Mutational analysis of an antibody Fv against a stress-response A/B barrel protein

The target is a stress-response A/B barrel domain-containing protein from Gammaproteobacteria.

Target sequence: MIKRISMWKLNDKSDAEEMKRALLSMKGQVACLLEIEVGINVSTHQSAYDVVFIGSFADDQALLEFESDEFHKGVGNTISKLRDHRVVIEYAC

Starting Fv, with each chain numbered sequentially: VH: EVQLVESGGGLVQPGGSLRLSCAASGYTFSYYRIHWVRQAPGKGLEWIGGIDAYDDFEIFSPKFKGRFTISADTSKNTAYLQMNSLRAEDTAVYYCARKDPDIGFAYWGQGTLVTVSS VL: DIQMTQSPSSLSASVGDRVTITCRASSSSSSSNVHWYQQKPGKAPKLLIYSTSYLQSGVPSRFSGSRSGTDFTLTISSLQPEDFATYYCQQDNKKSMTFTFGQGTKVEIK

The two are predicted to dock like this:
């Protein structure tokens, strides 16, 4: 199993719920995405990001399928209009 | 340290084309957007557009959309400004800059001069 | 598009003077930030102030920024010899992800 964690800083911090809704819309729509969690930052820490995505995938092949999935691409386009900055980690578990 | 280095400027005829490069180093290229800003001799700063190398998402000033395109090559940590149908008023120093979250343009290259003249 | 009207276009001042530069946005929008840059001849712009009033790392505390409605102000409390430069405001539109520079203010030795 592989987990992907993505974190974003938004252009406009008031858009956090919109980003969360867009990300969660993939639940049940993207077969290779086994589990999904989306969180909005509650910290005042200087280095805190605004939104987190945590997704679970069976293996590297599932990640390749995720990258080409048309529903995910549509969500990705929406996210690109809301975000300023993104970081990512993927790890085996 | 973060560095941005523009190249590819020079003398070009009206109606010609030129591709500028912005070579980036000292950070993860796909995490930040790169923007292009120009300055005509004796004039102010003018924002052209930018690109996100992560997904090739482009943002343009309406003035430049159509004649100019922006691209990125993550294998070379380089952004490009393709300028077509060049005119005399495109004569300027062209800068690239990194957009930092919450901050704006904290890192700039030193610029490359483009001269459009017969 | 939002225009940024910067004033004055130039000013002459002496070392030690208080200098004030204003940018006016063409419309009021809470979705926009304003940043300030300093540029010396032959050099790239340098970020001074971001998001209206925050001082960039390494910038002297004599620089400050403020806002009143659609008017954004850069203040230099006591002008130093190294502050003779051209200053630009920049509107950062958080919704459209676009940027607009003011036309600049040249600060010259009196």
């Amino acid at each position: 199993m592989i987990k992907r964690i993505s974190m974003w800083k938004l252009n406009d911090k008031s858009d956090a719920e919109e980003m969360k809704r867009a990300l969660l819309s993939m639940k049940g729509q993207v077969a290779c995405l086994l589990e999904i969690e989306v969180g909005i930052n509650v910290s005042t820490h200087q280095s805190a990001y605004d939104v987190v995505f945590i997704g679970s995938f069976a293996d590297d092949q599932a990640l390749l399928e995720f990258e080409s999935d048309e529903f995910h691409k549509g969500v990705g386009n929406t996210i690109s209009k809301l975000r300023d900055h993104r970081v990512v980690i993927e790890y085996a578990c | 340290e973060v560095q941005l280095v523009e190249s590819g400027g020079g003398l070009v005829q009206p109606g010609g084309s030129l591709r500028l490069s912005c070579a980036a180093s000292g950070y993860t290229f796909s995490y930040y957007r790169i923007h292009w800003v120009r300055q005509a001799p004796g004039k102010g700063l003018e924002w052209i557009g930018g690109i996100d190398a992560y997904d090739d998402f482009e943002i343009f000033s309406p003035k430049f959309k159509g004649r100019f395109t922006i691209s990125a090559d993550t294998s070379k940590n380089t952004a490009y400004l393709q300028m077509n149908s060049l005119r005399a008023e495109d004569t300027a120093v062209y800068y690239c800059a990194r957009k930092d979250p919450d901050i704006g343009f904290a890192y700039w290259g030193q610029g490359t001069l483009v001269t459009v003249s017969s | 598009d939002i225009q940024m009207t910067q004033s004055p276009s130039s000013l002459s001042a002496s070392v030690g003077d208080r200098v004030t530069i204003t940018c006016r946005a063409s419309s009021s929008s809470s979705s926009s930030n304003v940043h300030w840059y300093q540029q010396k001849p032959g050099k790239a712009p340098k970020l001074l102030i971001y998001s209206t009033s925050y001082l960039q790392s390494g910038v002297p505390s004599r620089f400050s920024g403020s806002r009143s409605g659609t008017d954004f102000t850069l203040t230099i409390s006591s002008l130093q010899p190294e502050d003779f430069a051209t200053y630009y405001c920049q509107q950062d539109n958080k919704k459209s992800m676009t940027f607009t520079f003011g036309q600049g203010t040249k600060v010259e030795i009196k």

All structures and binding effects described here are computational predictions, not measurements.

1. With heavy Y32L/D52Q, the modelled interface deteriorates sharply against the baseline, here the starting design. Heavy Y32 in CDR-H1 packs against target H85, and heavy D52 in CDR-H2 forms a salt bridge with target R83. (Hereafter, residues without a heavy or light label belong to the target.) The variant cannot be placed reliably, so either the lost ring or the neutralised charge could be responsible.

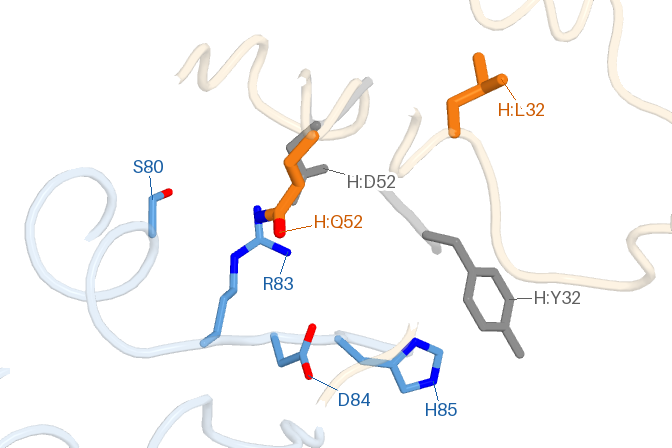
Heavy Y32L/D52Q laid onto the earlier pose near S80, R83, D84 and H85, with old side chains gray, new ones orange and target residues blue. In every panel, a dashed line is a polar contact in that particular model; the discussion ignores those that don't recur across predictions.

2. Heavy Y31L/light S31Y is predicted to be very harmful. In the baseline, heavy Y31 packs on V87 and hydrogen-bonds through its backbone to H85, while light S31 in CDR-L1 only grazes D12. No dependable pose emerges. Leucine may cover the target strand less well than tyrosine, although the added bulk on the light chain could also interfere.

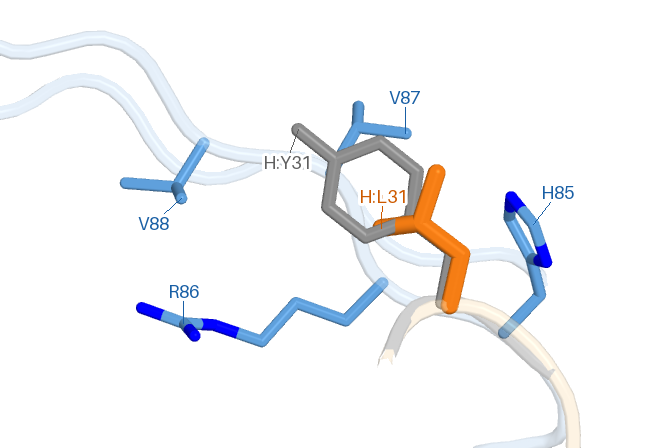
Heavy Y31L beside target H85, R86, V87 and V88.

3. The modelled interface improves with heavy R33K/light M97L. Heavy R33 in CDR-H1 hydrogen-bonds to the S80 backbone but lies close to the like-charged R83. Lysine instead bonds to the R83 backbone and packs on D84, so its slimmer cationic tip may fit with less repulsion. In CDR-L3, leucine keeps the methionine's contact with N11 and gives up that with K81. Their separate contributions are unknown, and both mutations enter the baseline.

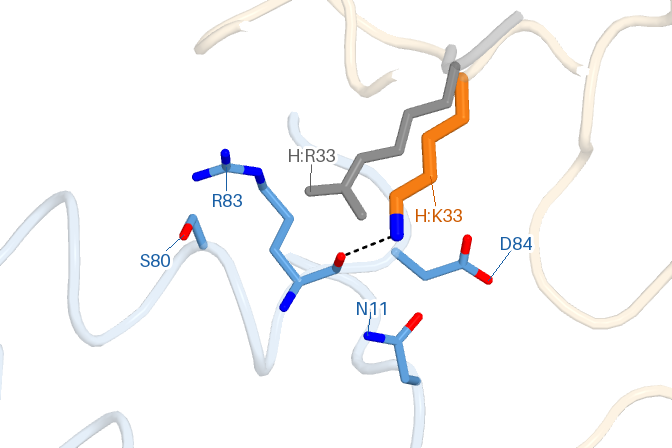
Heavy R33K among target N11, S80, R83 and D84.

4. Heavy Y31R/D102N is predicted to bind far more weakly. Heavy Y31 in the new baseline lies along R86 and V87 and hydrogen-bonds to the V88 backbone, while heavy D102 in CDR-H3 pairs with K9 and K13. The variant has no convincing pose. Adding a positive charge and removing a negative one plausibly suits these basic surroundings poorly.

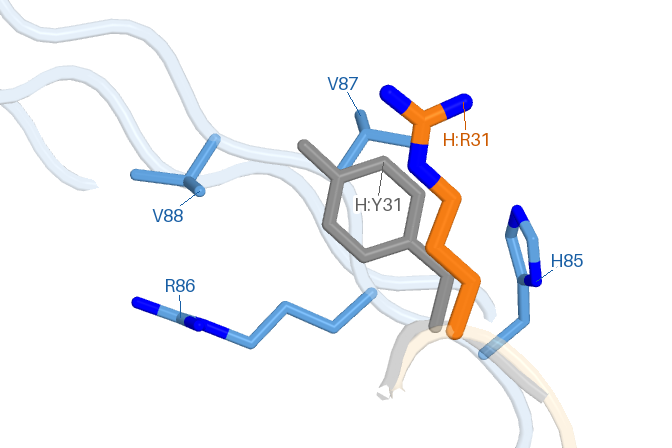
Heavy Y31R next to target H85, R86, V87 and V88.

5. Heavy S30T/light Y54N is predicted to be harmless, leaving the interface about as it was. Neither position, in CDR-H1 and CDR-L2 respectively, holds a steady contact with the target before or after mutation, which probably explains the tolerance. The baseline is retained.

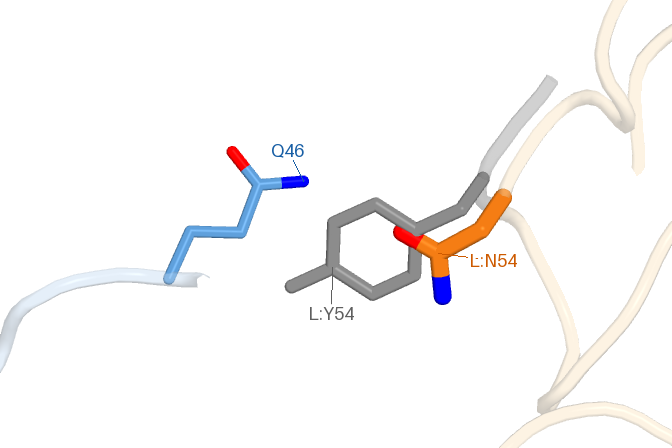
Light Y54N, shown with target Q46.

6. Under heavy Y31F/F57L, the modelled interface deteriorates greatly. Phenylalanine at heavy 31 still packs along the strand, but it has no hydroxyl, and the hydrogen bond to the V88 backbone disappears. Leucine at heavy 57, in CDR-H2, touches the same helical S80 and K81 as the ring it replaces. The missing hydroxyl or the smaller surface may matter, but with light K95 gaining salt bridges to D12 and D15, the contacts do not readily explain so large a decline.

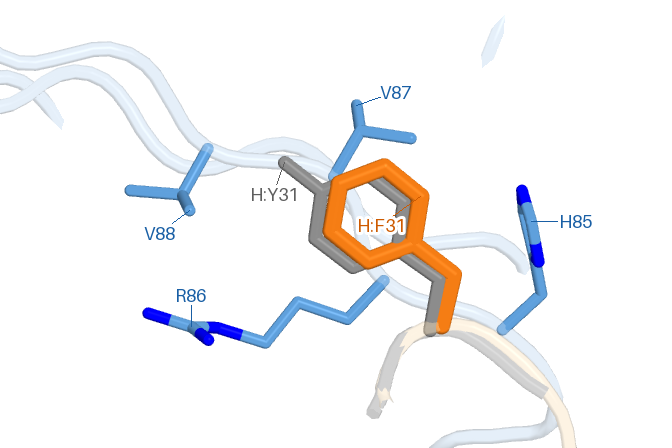
Heavy Y31F along target H85, R86, V87 and V88.

7. Much weaker binding is predicted for heavy D52V/D102I. The two aspartates form salt bridges in the baseline, heavy D52 with R83 and heavy D102 with K9 and K13. Hydrocarbon side chains can replace none of these, and the variant's placement is uncertain. Leaving the target's cations without partners is a likely cost.

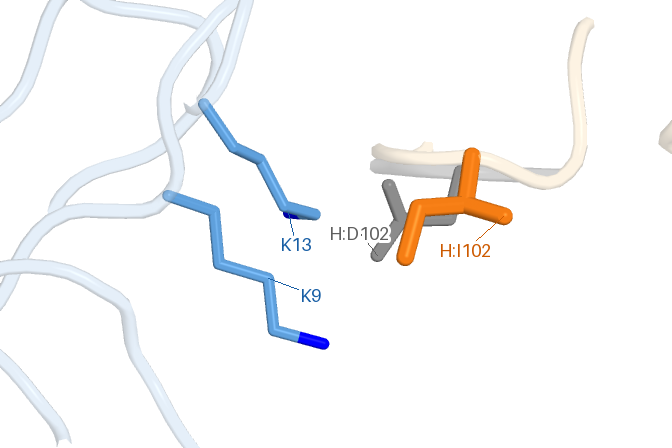
Heavy D102I laid onto the earlier pose beside target K9 and K13.

8. Heavy D55E/D102E is predicted to bind more tightly. Each acid keeps its charge and lengthens by one methylene. In CDR-H2, heavy E55 exchanges the aspartate's salt bridge with R83 for packing on the helix at G76 and S80. Heavy E102 keeps the bridge to K13, loses that to K9 and makes a backbone hydrogen bond to D84. Nearby, heavy Y31 gains backbone bonds to R83 and R86, and heavy K33 one to the S80 backbone, though some packing is lost elsewhere. The benefit may therefore come from better seating of the loops. Both mutations are carried forward.

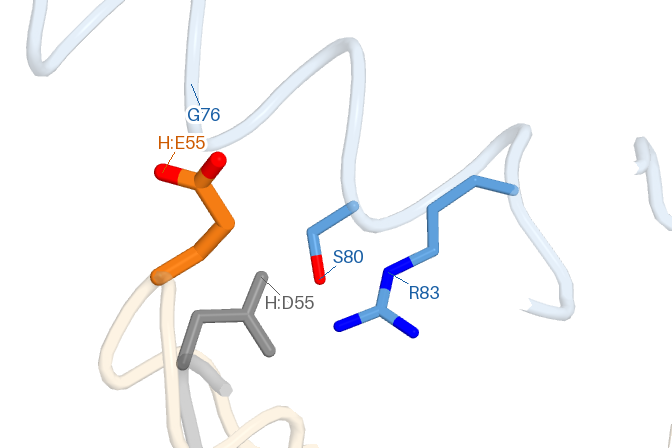
Heavy D55E with target G76, S80 and R83.

9. Heavy Y32M/Y54G proves very harmful in the prediction. Heavy Y32 rests on H85, and heavy Y54 in CDR-H2 packs on R86 while hydrogen-bonding to both R4 and R86. Methionine lacks the flat ring and glycine removes the side chain altogether. No reliable pose remains to show which loss matters more.

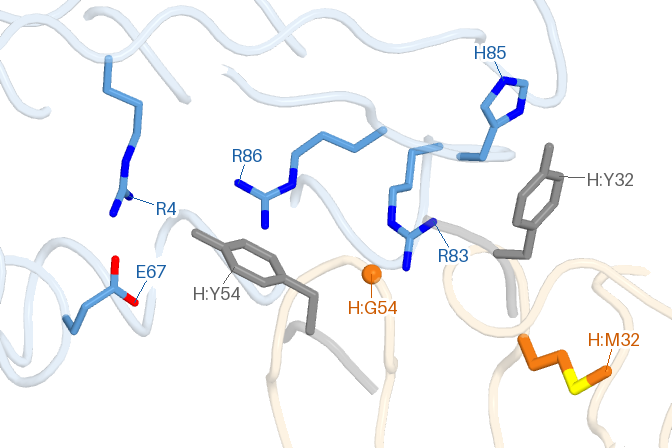
Heavy Y32M/Y54G near target R4, E67, R83, H85 and R86.

10. The modelled interface deteriorates severely with heavy Y31R/Y54D. Arginine at heavy 31 retains backbone bonds to R83 and R86 and packs on H85 and V87, but no longer reaches V88. Aspartate at heavy 54 forms a salt bridge with R86 and loses the tyrosine's bond to R4. CDR-H3 also sheds contacts with D84. The new ion pair apparently cannot make up for the reach and surface of two tyrosines.

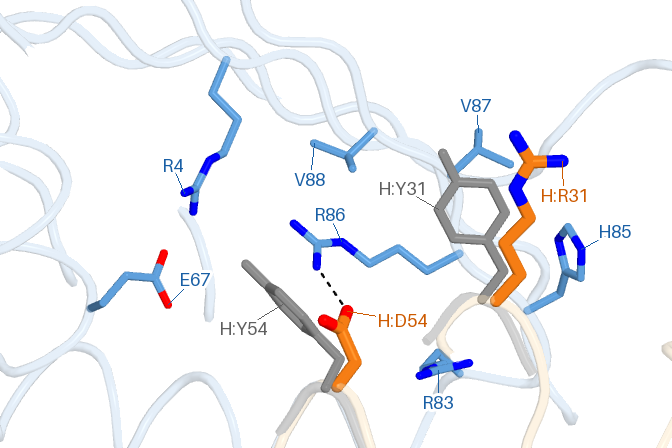
Heavy Y31R/Y54D with target R4, E67, R83, H85, R86, V87 and V88.

11. For heavy S30R/Y31D, predicted binding is far weaker. Arginine at heavy 30 merely brushes E67 and R83, adding little to the serine's marginal contact. Aspartate at heavy 31 preserves the backbone hydrogen bonds but loses V87 and V88, and heavy Y54 lets go of R4. This suggests that backbone pairing is insufficient without a side chain that covers the valines.

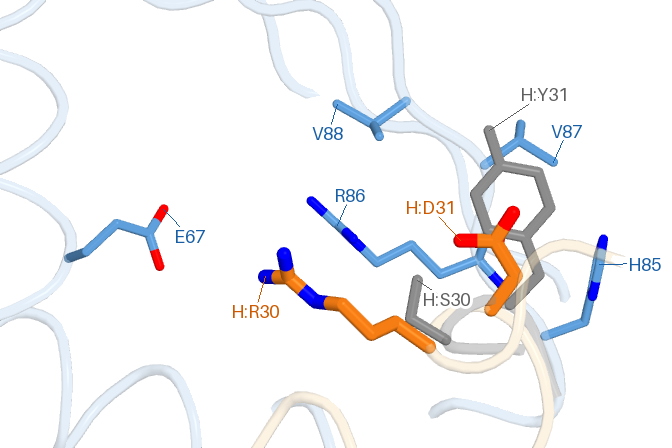
Heavy S30R/Y31D near target E67, H85, R86, V87 and V88.

12. Heavy K33T/E55Y makes the modelled interface deteriorate markedly. Threonine hardly reaches R83 and loses the lysine's hydrogen bonds to the S80 and R83 backbones. Tyrosine at heavy 55 extends the glutamate's footprint, hydrogen-bonding to W8 and adding packing on I79 and R86, while light K95 loses its bridge to D15. The broader footprint does not rescue the pair, perhaps because the lysine's anchoring matters more.

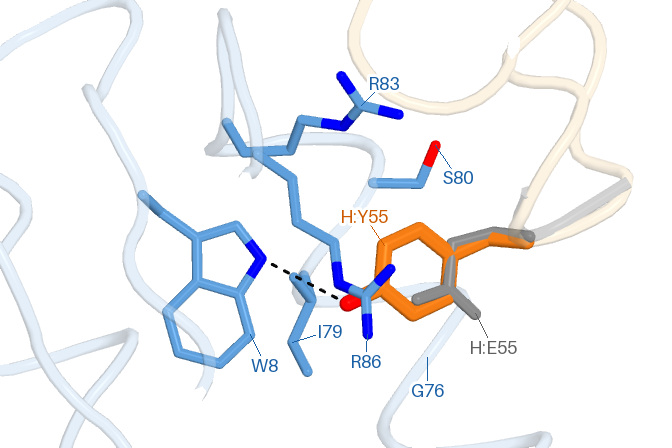
Heavy E55Y among target W8, G76, I79, S80, R83 and R86.

13. Heavy Y54D/P101Y is predicted to be strongly harmful. As in trial 10, the aspartate pairs with R86 but loses R4. In CDR-H3, tyrosine keeps the proline's packing on K9 and D84 but not on H85, and it may also loosen a loop that proline constrains. The repeated decline casts suspicion on heavy Y54D without isolating it.

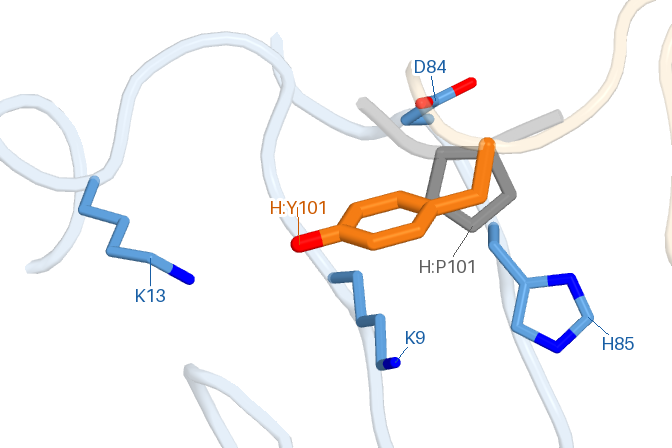
Heavy P101Y beside target K9, K13, D84 and H85.

14. Heavy Y31E/F57W is predicted to bind more weakly, though the drop is smaller than in the other trials that alter heavy Y31. Glutamate packs on R86 and V87 and keeps backbone bonds to R83 and R86, but loses V88 and the bond to H85. Tryptophan covers N77, S80 and K81, as phenylalanine does. The retained coverage may soften the loss, although the two effects cannot be separated.

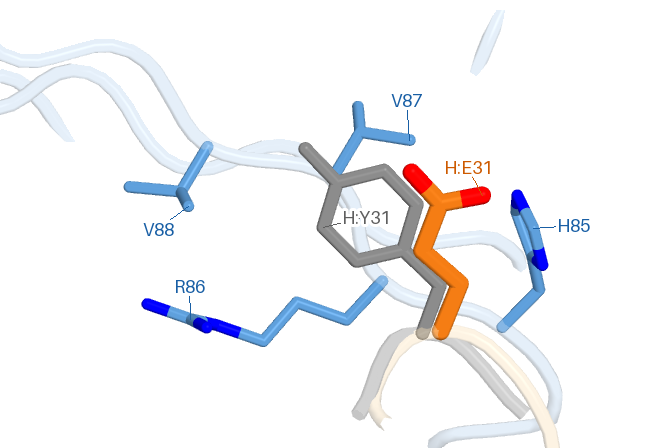
Heavy Y31E along target H85, R86, V87 and V88.

15. A steep deterioration of the modelled interface follows heavy S30K/D100L. The original residues make only glancing contacts, heavy S30 with R83 and heavy D100 in CDR-H3 with D84, yet the variant finds no trustworthy pose. Direct contacts do not explain this. A shift toward positive charge or an altered loop conformation is possible.

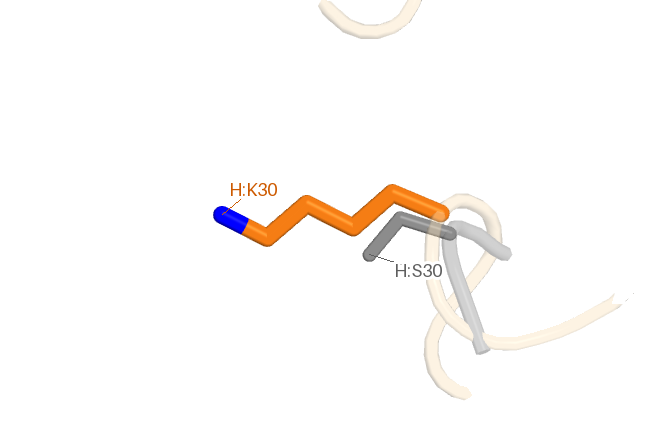
Close-up of heavy S30K, with no target residue near enough to be drawn.

16. With heavy K33R/Y54S, binding is predicted to be much weaker. The mutations restore the starting arginine in place of the lysine that grips the S80 and R83 backbones, and remove the ring that engages R4 and R86. The pose becomes indeterminate. Since arginine supports a pose in the starting design, the short serine is the likelier culprit, although renewed repulsion from R83 may contribute.

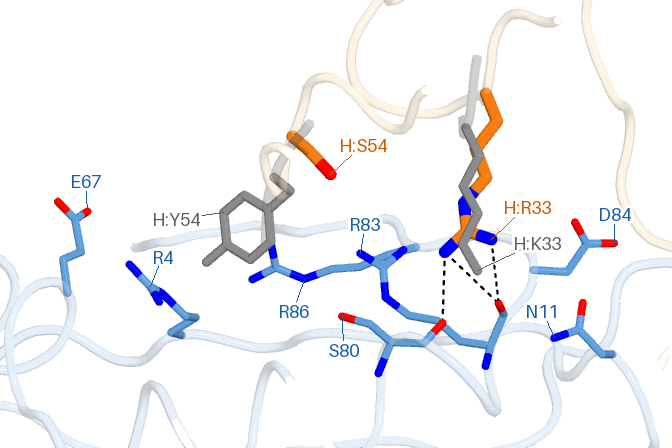
Heavy K33R/Y54S with target R4, N11, E67, S80, R83, D84 and R86.

17. The prediction for heavy Y32Q/K99N is very harmful. In the baseline, heavy Y32 packs on H85, and heavy K99 in CDR-H3 packs and forms a salt bridge with the adjacent D84. Neutral amides offer neither ring nor charge, and the variant cannot be docked with confidence. Every replacement of heavy Y32 shares this fate, though always alongside a second mutation.

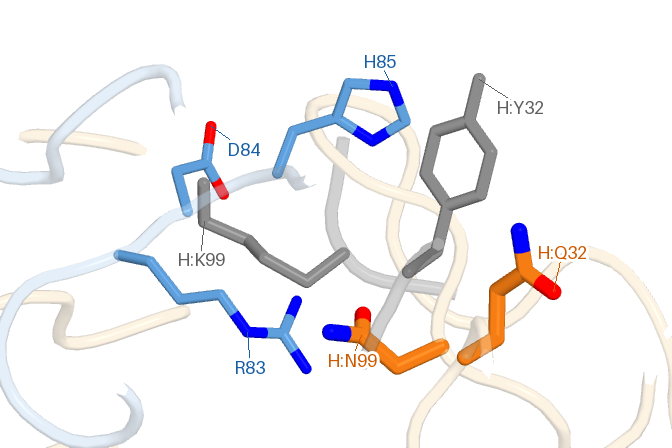
Heavy Y32Q/K99N near target R83, D84 and H85.

18. The modelled interface deteriorates substantially with heavy K33I/light L97P. Isoleucine still packs on R83 but cannot donate the lysine's hydrogen bonds to the target backbone. Proline barely reaches N11 and K81, whereas leucine packs on K81, and heavy P101 loses contact with D84. Together with trial 12, this suggests that heavy 33 needs a long hydrogen-bond donor, though proline may also distort CDR-L3.

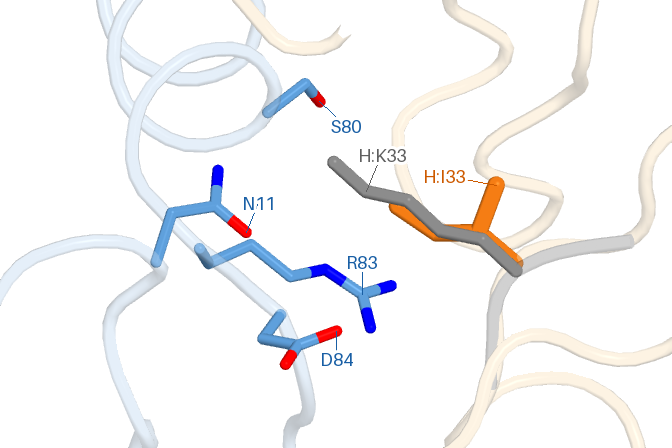
Heavy K33I among target N11, S80, R83 and D84.

The best design overall is the baseline established in trial 8, carrying heavy R33K/D55E/D102E and light M97L. It has a confidently modelled interface and is predicted to bind far more tightly than the starting Fv.

Final sequence: VH: EVQLVESGGGLVQPGGSLRLSCAASGYTFSYYKIHWVRQAPGKGLEWIGGIDAYEDFEIFSPKFKGRFTISADTSKNTAYLQMNSLRAEDTAVYYCARKDPEIGFAYWGQGTLVTVSS VL: DIQMTQSPSSLSASVGDRVTITCRASSSSSSSNVHWYQQKPGKAPKLLIYSTSYLQSGVPSRFSGSRSGTDFTLTISSLQPEDFATYYCQQDNKKSLTFTFGQGTKVEIK

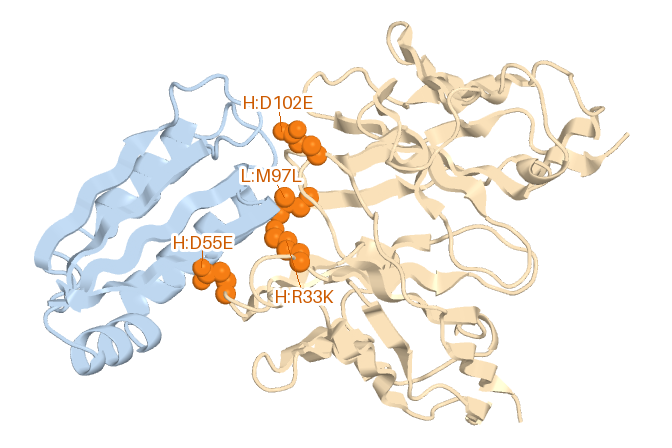
The final complex, with the target pale blue, the binder pale orange and side chains that differ from the start as orange spheres.

Because all mutations come in pairs, the preferences of single positions remain inferences. The predictions favor an interface centred on the target segment from R83 to V88, covered by tyrosines. Heavy Y31 pairs with its backbone and reaches V87 and V88, heavy Y32 rests on H85, and heavy Y54 engages R4 and R86. Around these, they favor lysine at heavy 33 to bond with the S80 and R83 backbones, acids at heavy 52 and 102 for R83 and K13, and lysine at heavy 99 for D84, with heavy P101 packed alongside. The target helix is best met by glutamate at heavy 55, an aromatic ring at heavy 57 and leucine at light 97. Light K94 and K95, which are never varied, meet the loop bearing N11, D12 and D15.

The predictions disfavor replacing the three tyrosines, neutralising the salt-bridging residues, or putting a short or nonpolar residue at heavy 33. Added positive charge at heavy 30 or 31 also accompanies poor modelled binding, and a new salt bridge or wider footprint does not ensure a gain. What this target rewards in the models is conservative adjustment of side-chain length and shape, with charges and aromatic contacts preserved.